The target is the flagellar assembly factor FliW from Syntrophobacteraceae: MQIQTSRFGLLNLEETTFICFPWGIPGFENLKRYVLLQHRDGPFQWLQAVDDPDVAFVVCPPEVVGVLYRIGSDQGKPIRVEKAEDLAVFVLVSFDRAGKNIRAHLRSPLLVNAATREGYQWILDAEDLPKVTVPAPQKEPGKTSTP

The starting binder was a 126-residue nanobody: EVQLVESGGGLVQAGDSLRLSCTASGRTDDNYIMAWFRQAPGKEREFVSVIDLLDGGTDYADSVRGRFSISADSAKNTVYLQMNSLKPEDTAVYYCAVGRSWLWNYGYRPSAYHHWGQGTQVTVSS

Predicted starting complex, target first:
Amino acid sequence: MQIQTSRFGLLNLEETTFICFPWGIPGFENLKRYVLLQHRDGPFQWLQAVDDPDVAFVVCPPEVVGVLYRIGSDQGKPIRVEKAEDLAVFVLVSFDRAGKNIRAHLRSPLLVNAATREGYQWILDAEDLPKVTVPAPQKEPGKTSTP
Amino acid sequence: EVQLVESGGGLVQAGDSLRLSCTASGRTDDNYIMAWFRQAPGKEREFVSVIDLLDGGTDYADSVRGRFSISADSAKNTVYLQMNSLKPEDTAVYYCAVGRSWLWNYGYRPSAYHHWGQGTQVTVSS
């Protein structure tokens, strides 16, 4: 399938690589289909909307930003998680205008079932906040999204 | 629940300045962006400016860049829009809006914002 992107141009991707967000991502509820695109060799990836060339989120695994989420079985039910190893967690990150600082959005991880290829954004309340294993990055020299 | 109250609108002459305020309450952290939008009669709501409450980063629509300045006072939970060198085409209802910080790169889109103020009228006469 051909996918138009503003950052990568026209891509040919198999629909089997798409991740369905049945409820979208808050702010973009109409966009249901996403694909993970590698950003160089670093730990960051682009979660590119299939149906809007201009919409993509930068994501990374929680360990990249030094946190661990406590995820009960109830959190996997909306995306039909049956095995713990099928559950992937991504942290959304954003960059300031100069691209010098990153911000990890720790209260709003994405949960993805690798087996069903379904995901949703979990908005945490206070009792579900992640444990910090190292300080969260603020002005880390490892910024990677300079096109 | 975040609640937004705008103030500072009014009638001014071209070339004048005006400062809008938006007081936000109910925030539990600094993981928000706040923006100003405006809507002139018969037009769609358009982006004016956005600020990231964590690091103070700002952006502006091209039509107001250099004339308008957005800022925040975290002690007062208030965001300001300083509007200088006002023109008749700046006449509109100005809305304050709040969205989540991960939507920063889409801050020009109304869909990025989940709470909106009631709006304050700014009228610039020639």

The site on FliW combines strand residues, including Val55, Phe57, Leu92, Arg103 and Gln121, with loop residues such as Arg7, Ile25 to Phe28, His105, Arg107 and Ile123. Numbering runs sequentially along each chain, with no antibody scheme applied. All structures and binding effects here were computed, and none has been tested experimentally.

## Step 1: Thr58 to Ser

Benchmarked against the starting design, the Thr58 to Ser variant ranked about equally for predicted binding. The original nanobody could not be placed on FliW with confidence. In the variant, this CDR2 residue, now a methyl group smaller, only grazed the target's Arg97. The substitution was not kept.

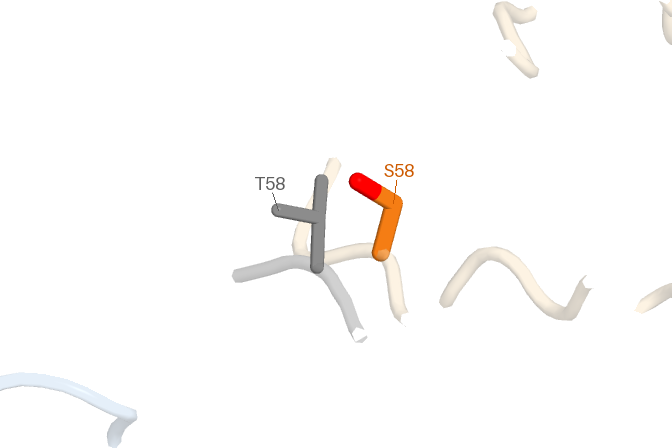
Thr58 to Ser, with the old side chain gray and the new one orange; target residues, blue in these close-ups, are too distant to appear. Here and below, any dashes link polar atoms that lie close in one sampled model; the text follows the consensus of the predictions, so the two can differ.

## Step 2: Leu103 to Trp, Asn105 to Ile

With Leu103 changed to Trp and Asn105 to Ile, the nanobody was predicted to bind more loosely. Both substitutions added hydrophobic bulk to CDR3, but neither design had a reliable pose, so contacts cannot explain the drop.

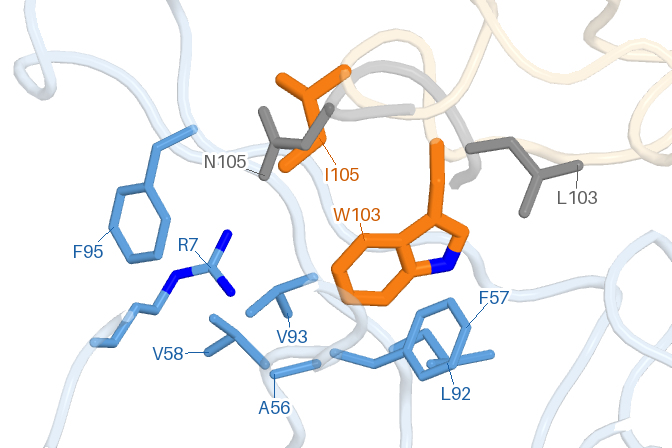
Leu103 to Trp and Asn105 to Ile, with target residues including Phe57, Leu92 and Phe95.

## Step 3: Leu103 to Phe, Tyr106 to Ile

In the models, Leu103 to Phe with Tyr106 to Ile appeared to compromise binding. The pair added an aromatic ring at one CDR3 position and removed one at another. Again there was no dependable pose to interpret, and the starting design stayed ahead.

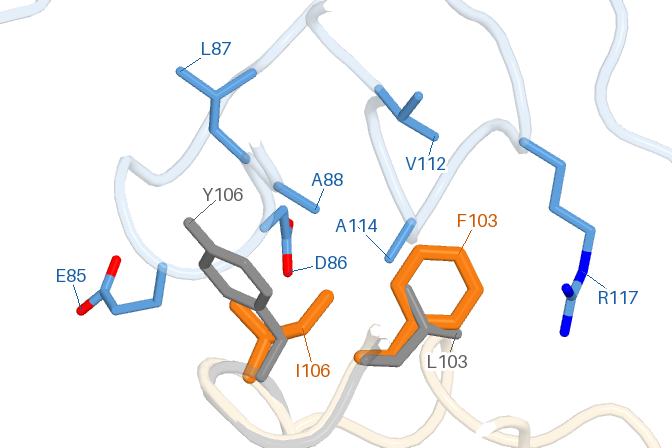
Leu103 to Phe and Tyr106 to Ile, with the old binder laid onto the new pose, near target residues including Asp86, Leu87 and Arg117.

## Step 4: Trp102 to Tyr

The Trp102 to Tyr variant, built from the starting design, was the stronger predicted binder. It also had a credible pose, in which Tyr102 of CDR3 packed against FliW's Phe57, Leu92, His105 and Gln121 and hydrogen-bonded to Gln121.

Tyrosine offers a smaller ring system than tryptophan, tipped with a hydroxyl, which plausibly suits a spot that is part oily and part polar. This became the best design so far.

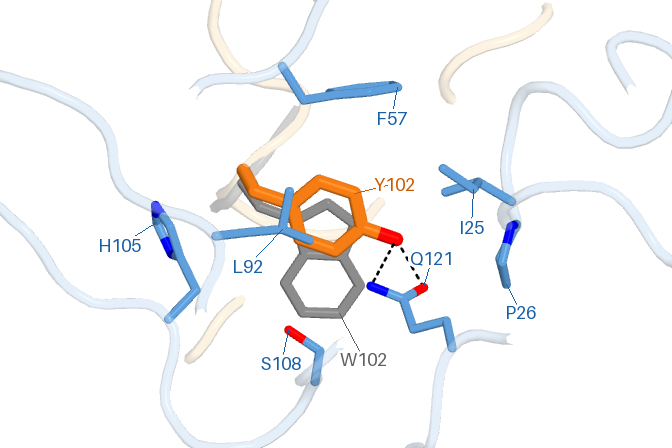
Trp102 to Tyr, with target residues including Phe57, Leu92, His105 and Gln121.

## Step 5: Asp55 to Asn, Leu103 to Glu

Against the best design so far, Asp55 to Asn with Leu103 to Glu ranked far lower for predicted binding. Asp55 in CDR2 had formed a salt bridge with the target's Arg103, while the nanobody's Leu103 had rested on FliW's Phe28 and Phe57.

The variant had no trustworthy pose. A carboxylate beside those aromatic rings is a likely liability, though the lost charge at position 55 may also have counted.

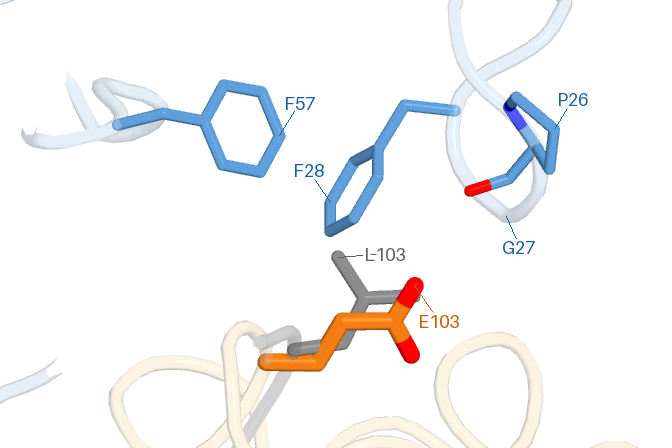
Leu103 to Glu, with the target's Pro26, Gly27, Phe28 and Phe57.

## Step 6: Tyr106 to Ser

Changing Tyr106 to Ser was predicted to loosen binding. This CDR3 tyrosine had packed against FliW's Phe28 and Val55 while hydrogen-bonding to Arg7 and the backbone of Asp54 and Ala56.

With serine, the pose became uncertain. Serine keeps a hydroxyl, but probably lacks the reach and packing surface to do the same job. Tyr106 stayed.

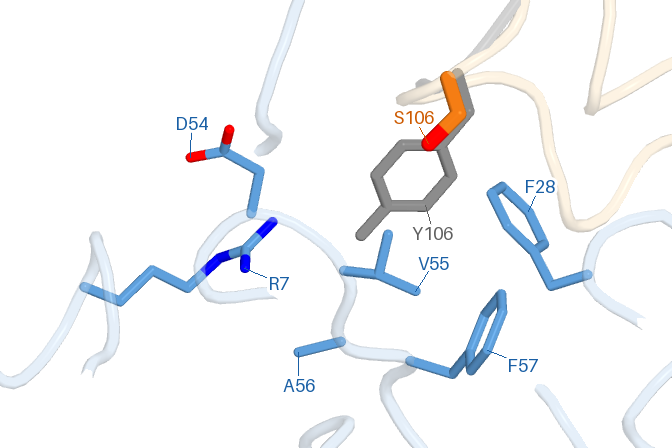
Tyr106 to Ser, with the variant laid onto the earlier pose, near target residues including Arg7, Phe28 and Val55.

## Step 7: Asp52 to Asn, Tyr102 to His

Asp52 to Asn together with Tyr102 to His appeared to compromise modeled binding severely. The nanobody's Asp52, in CDR2, had made a salt bridge to the target's Arg103, which neutral asparagine cannot form. Histidine also offers less hydrophobic surface than tyrosine for FliW's Phe57 and Leu92. No reliable pose remained, and either change could be responsible.

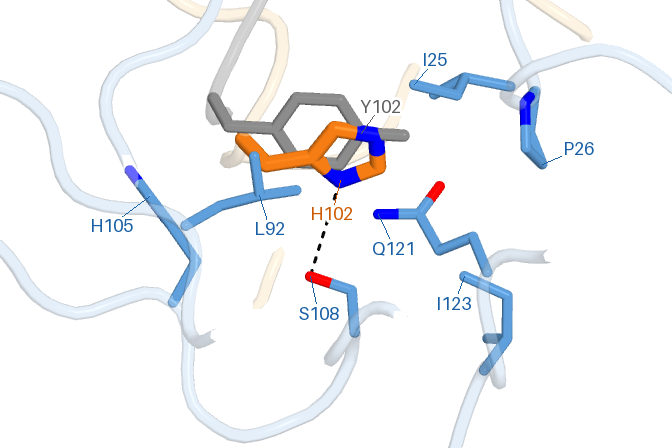
Tyr102 to His, with target residues including Leu92, His105 and Gln121.

## Step 8: Tyr102 to Trp, Tyr108 to Ile

Built from the best design so far, the variant with Tyr102 to Trp and Tyr108 to Ile was the weaker predicted binder. The nanobody's Tyr108, in CDR3, had made no consistent contact, whereas Tyr102 had been well seated. The pose became uncertain again. Given step 4, the returning tryptophan is the likelier cause, although position 108 could help shape the loop.

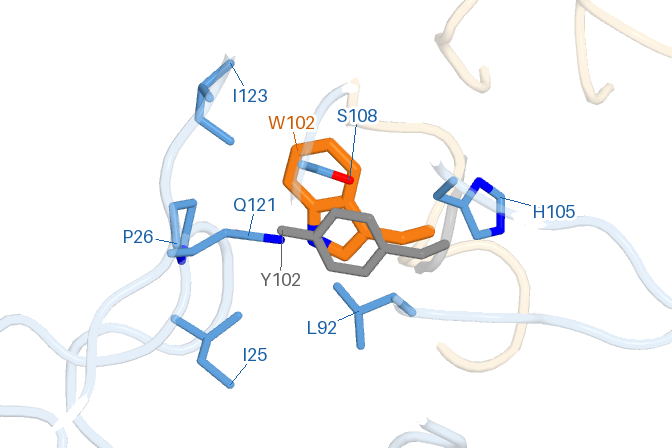
Tyr102 to Trp, with target residues including Pro26, Leu92 and Gln121.

## Step 9: Gly57 to Ile, Arg100 to Tyr

Compared with the best design so far, Gly57 to Ile with Arg100 to Tyr ranked far higher for predicted binding. In CDR2, Gly57 had only brushed FliW's Arg97, while Ile57 packed against its Arg103. In CDR3, Arg100 had skimmed the target's Ile123, while Tyr100 lay against both Pro26 and Ile123, nonpolar partners well suited to a flat ring.

CDR1 also gained contacts: Asp30 formed a salt bridge with FliW's Arg107, and Asn31 packed on that arginine and hydrogen-bonded to Ser108. The nanobody's Arg109 lost its salt bridges to the target's Asp52 and Asp54. Both substitutions were carried forward, with their separate shares unresolved by this step.

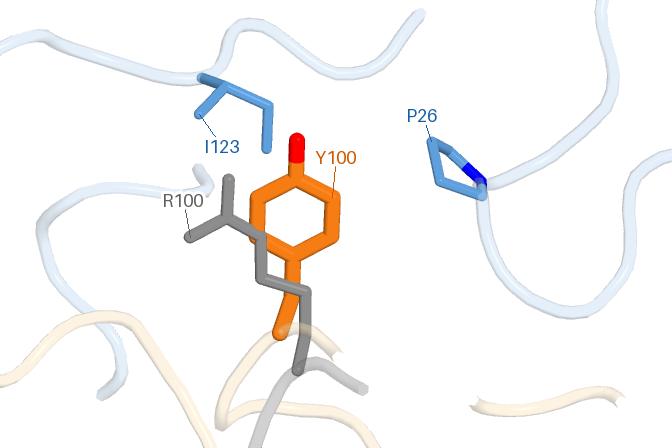
Arg100 to Tyr, with the target's Pro26 and Ile123.

## Step 10: Asp55 to Thr, Ala112 to Val

With Asp55 changed to Thr and Ala112 to Val, the nanobody was predicted to bind more tightly. Thr55 gave up the salt bridge to FliW's Arg103 and hardly touched it. In CDR3, Ala112 had just reached the target's Gly27, whereas the larger Val112 packed against Phe28.

Asp30 gained a backbone hydrogen bond with the target's Arg103. Meanwhile, the nanobody's Ile57, Leu103 and Arg109 stopped packing on FliW's Arg103, Phe57 and Phe28, respectively. Valine's new hydrophobic contact may have driven the gain, but it was not tested alone. The Asp55 salt bridge seems dispensable in this setting, and both substitutions were kept.

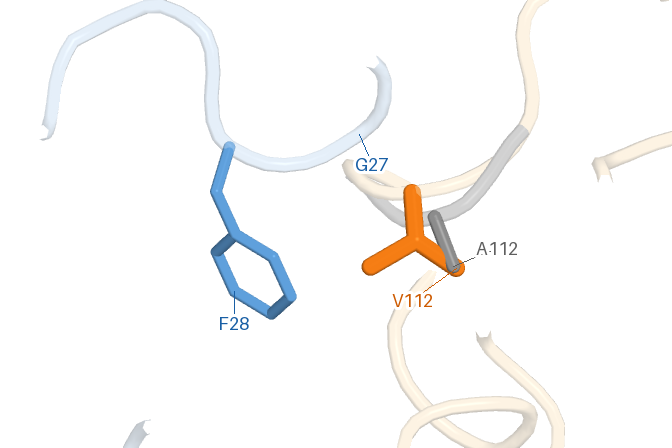
Ala112 to Val, with the target's Gly27 and Phe28.

## Step 11: Tyr100 to Gly, Val112 to Ile

Tyr100 to Gly with Val112 to Ile appeared to undermine computed binding badly. Gly100 made no lasting contact where the ring had covered FliW's Pro26 and Ile123, while Ile112 kept Phe28 and added Gly27.

In CDR1, Asp30 lost its bonds with the target's Arg103 and Arg107, and Asn31 its hydrogen bond to Ser108. Removing the ring looks the likelier cause, though the pairing leaves that open.

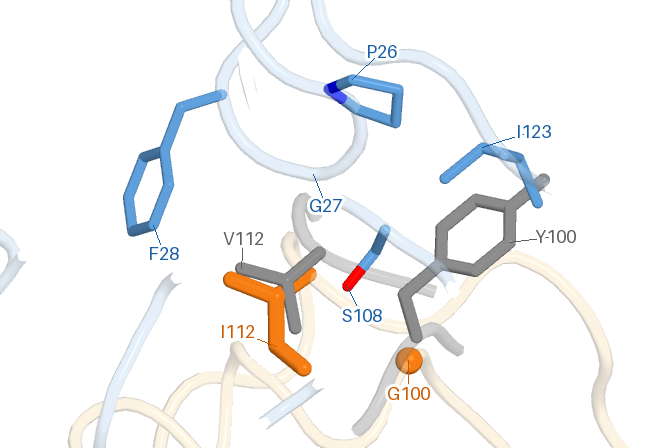
Tyr100 to Gly and Val112 to Ile, with target residues including Pro26, Phe28 and Ile123.

## Step 12: Tyr106 to Glu, Val112 to Pro

The variant carrying Tyr106 to Glu and Val112 to Pro was by far the weaker predicted binder. Glu106 still touched FliW's Phe28, but lost tyrosine's hydrogen bonds and its packing on Val55. It may also have sat poorly near the target's acidic Asp54.

Pro112 packed on FliW's Gly27 and Phe28, while the nanobody's Leu103 lost contact with Gly27. Proline's rigidity may have added to the cost.

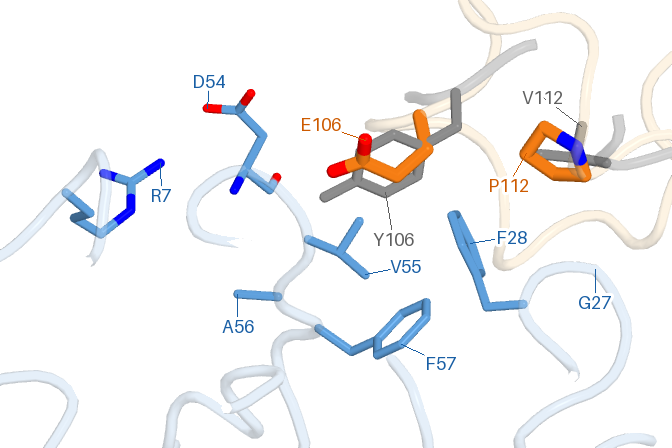
Tyr106 to Glu and Val112 to Pro, with target residues including Arg7, Phe28 and Asp54.

## Step 13: Tyr102 to Leu, Leu103 to Ser

Measured against the best design so far in the models, Tyr102 to Leu with Leu103 to Ser ranked far lower for predicted binding. By now Tyr102 also packed on FliW's Ile25 and Ser108 and hydrogen-bonded to the Pro26 backbone, while Leu103 covered Gly27 and Phe28.

Leucine's side chain cannot hydrogen-bond, and serine offers little hydrophobic surface. Together these losses may explain why no convincing pose emerged.

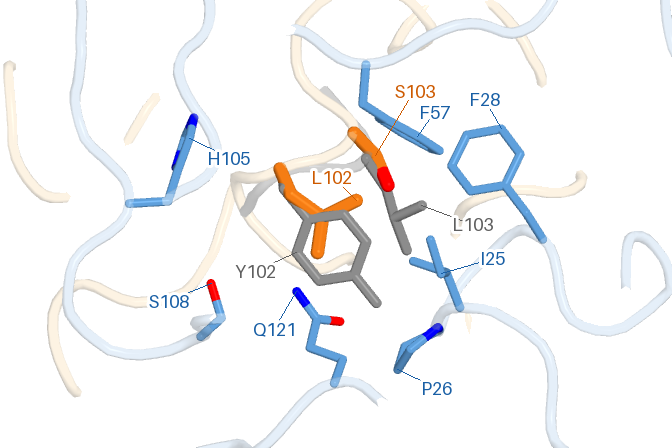
Tyr102 to Leu and Leu103 to Ser, with target residues including Phe28, Phe57 and Gln121.

## Step 14: Asn31 to Ile, Tyr106 to Pro

With Asn31 changed to Ile and Tyr106 to Pro, binding was predicted to be much looser. Isoleucine lacks the amide suited to Asn31's hydrogen bond with FliW's Ser108. Proline removed the aromatic ring and hydroxyl at position 106 and may have bent CDR3. The variant could not be placed reliably, so the blame cannot be divided.

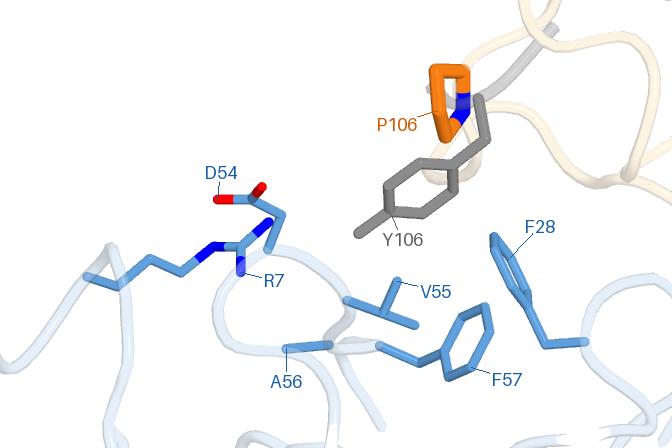
Tyr106 to Pro, with the variant laid onto the earlier pose, near target residues including Arg7, Phe28 and Val55.

## Step 15: Tyr100 to Arg

In the models, Tyr100 to Arg appeared to weaken binding. The restored arginine only grazed FliW's Ile123 and no longer packed on Pro26. The nanobody's Asn31 also lost its hydrogen bond to the target's Ser108, and Tyr102 its packing on Phe57.

This lone reversal isolated one substitution from step 9, suggesting that Tyr100 both covers a nonpolar patch and steadies nearby contacts.

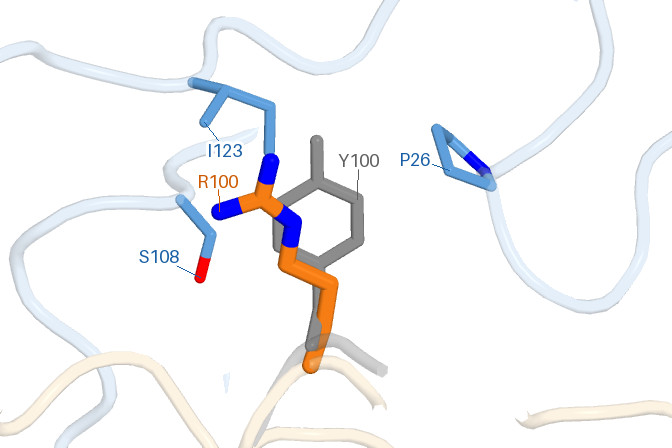
Tyr100 to Arg, with the target's Pro26, Ser108 and Ile123.

## Step 16: Tyr102 to His, Arg109 to Leu

Built from the best design so far, the variant with Tyr102 to His and Arg109 to Leu was the weaker predicted binder. His102 kept the hydrogen bonds to FliW's Gln121 and Pro26 backbone and still packed on Leu92 and His105, but no longer on Ile25, Phe57 or Ser108.

In CDR3, Leu109 packed on the target's Phe28, which Arg109 had only brushed. Thr55 and Leu103 gained packing on FliW's Arg103 and Pro26, respectively, while Asn31 lost its hydrogen bond. The smaller ring at position 102 may have cost more than these additions repaid.

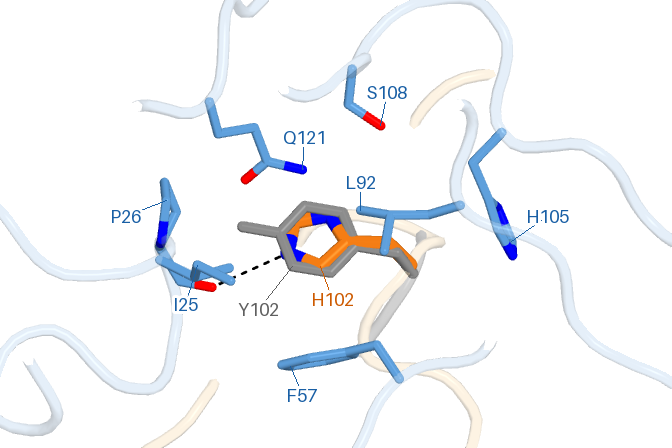
Tyr102 to His, with target residues including Ile25, Phe57 and Gln121.

## What FliW asks of a binder

The best design overall came from step 10 and combined Asp55 to Thr, Gly57 to Ile, Arg100 to Tyr, Trp102 to Tyr and Ala112 to Val. It had a confidently modeled interface and far better predicted binding than the start.

Its sequence was: EVQLVESGGGLVQAGDSLRLSCTASGRTDDNYIMAWFRQAPGKEREFVSVIDLLTGITDYADSVRGRFSISADSAKNTVYLQMNSLKPEDTAVYYCAVGYSYLWNYGYRPSVYHHWGQGTQVTVSS

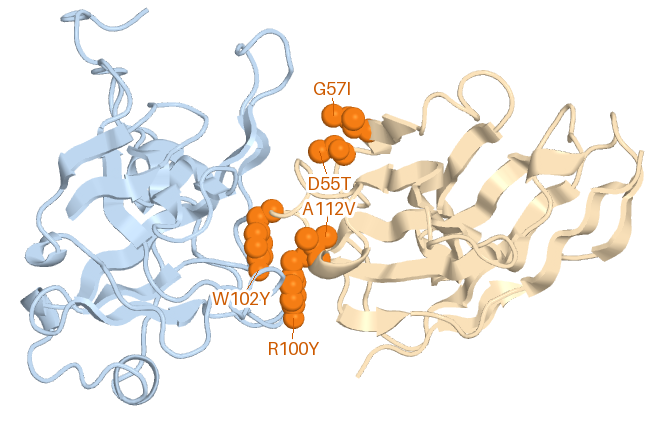
The final complex, with FliW pale blue, the nanobody pale orange and the side chains that differ from the start as orange spheres.

The predictions favor tyrosines at three CDR3 positions, each backed by a single substitution. Tyr100 covered FliW's Pro26 and Ile123. Tyr102 combined packing around Phe57 and Leu92 with hydrogen bonds, as Tyr106 did around Phe28, Val55 and Arg7. On less direct evidence, they favor modest aliphatic side chains, Leu103 and Val112, against the target's Phe28.

The favored design also met FliW's arginines with acids: Asp29 and Asp30 paired with Arg107, and Asp52 with Arg103. Asn31 supplied a hydrogen bond to the target's Ser108. The nanobody's Arg27 remained near Arg107, a possible repulsion that was never probed.

The predictions argue against removing those tyrosine rings, using tryptophan at position 102, or putting charged or small polar side chains in place of the residues that cover FliW's hydrophobic surface.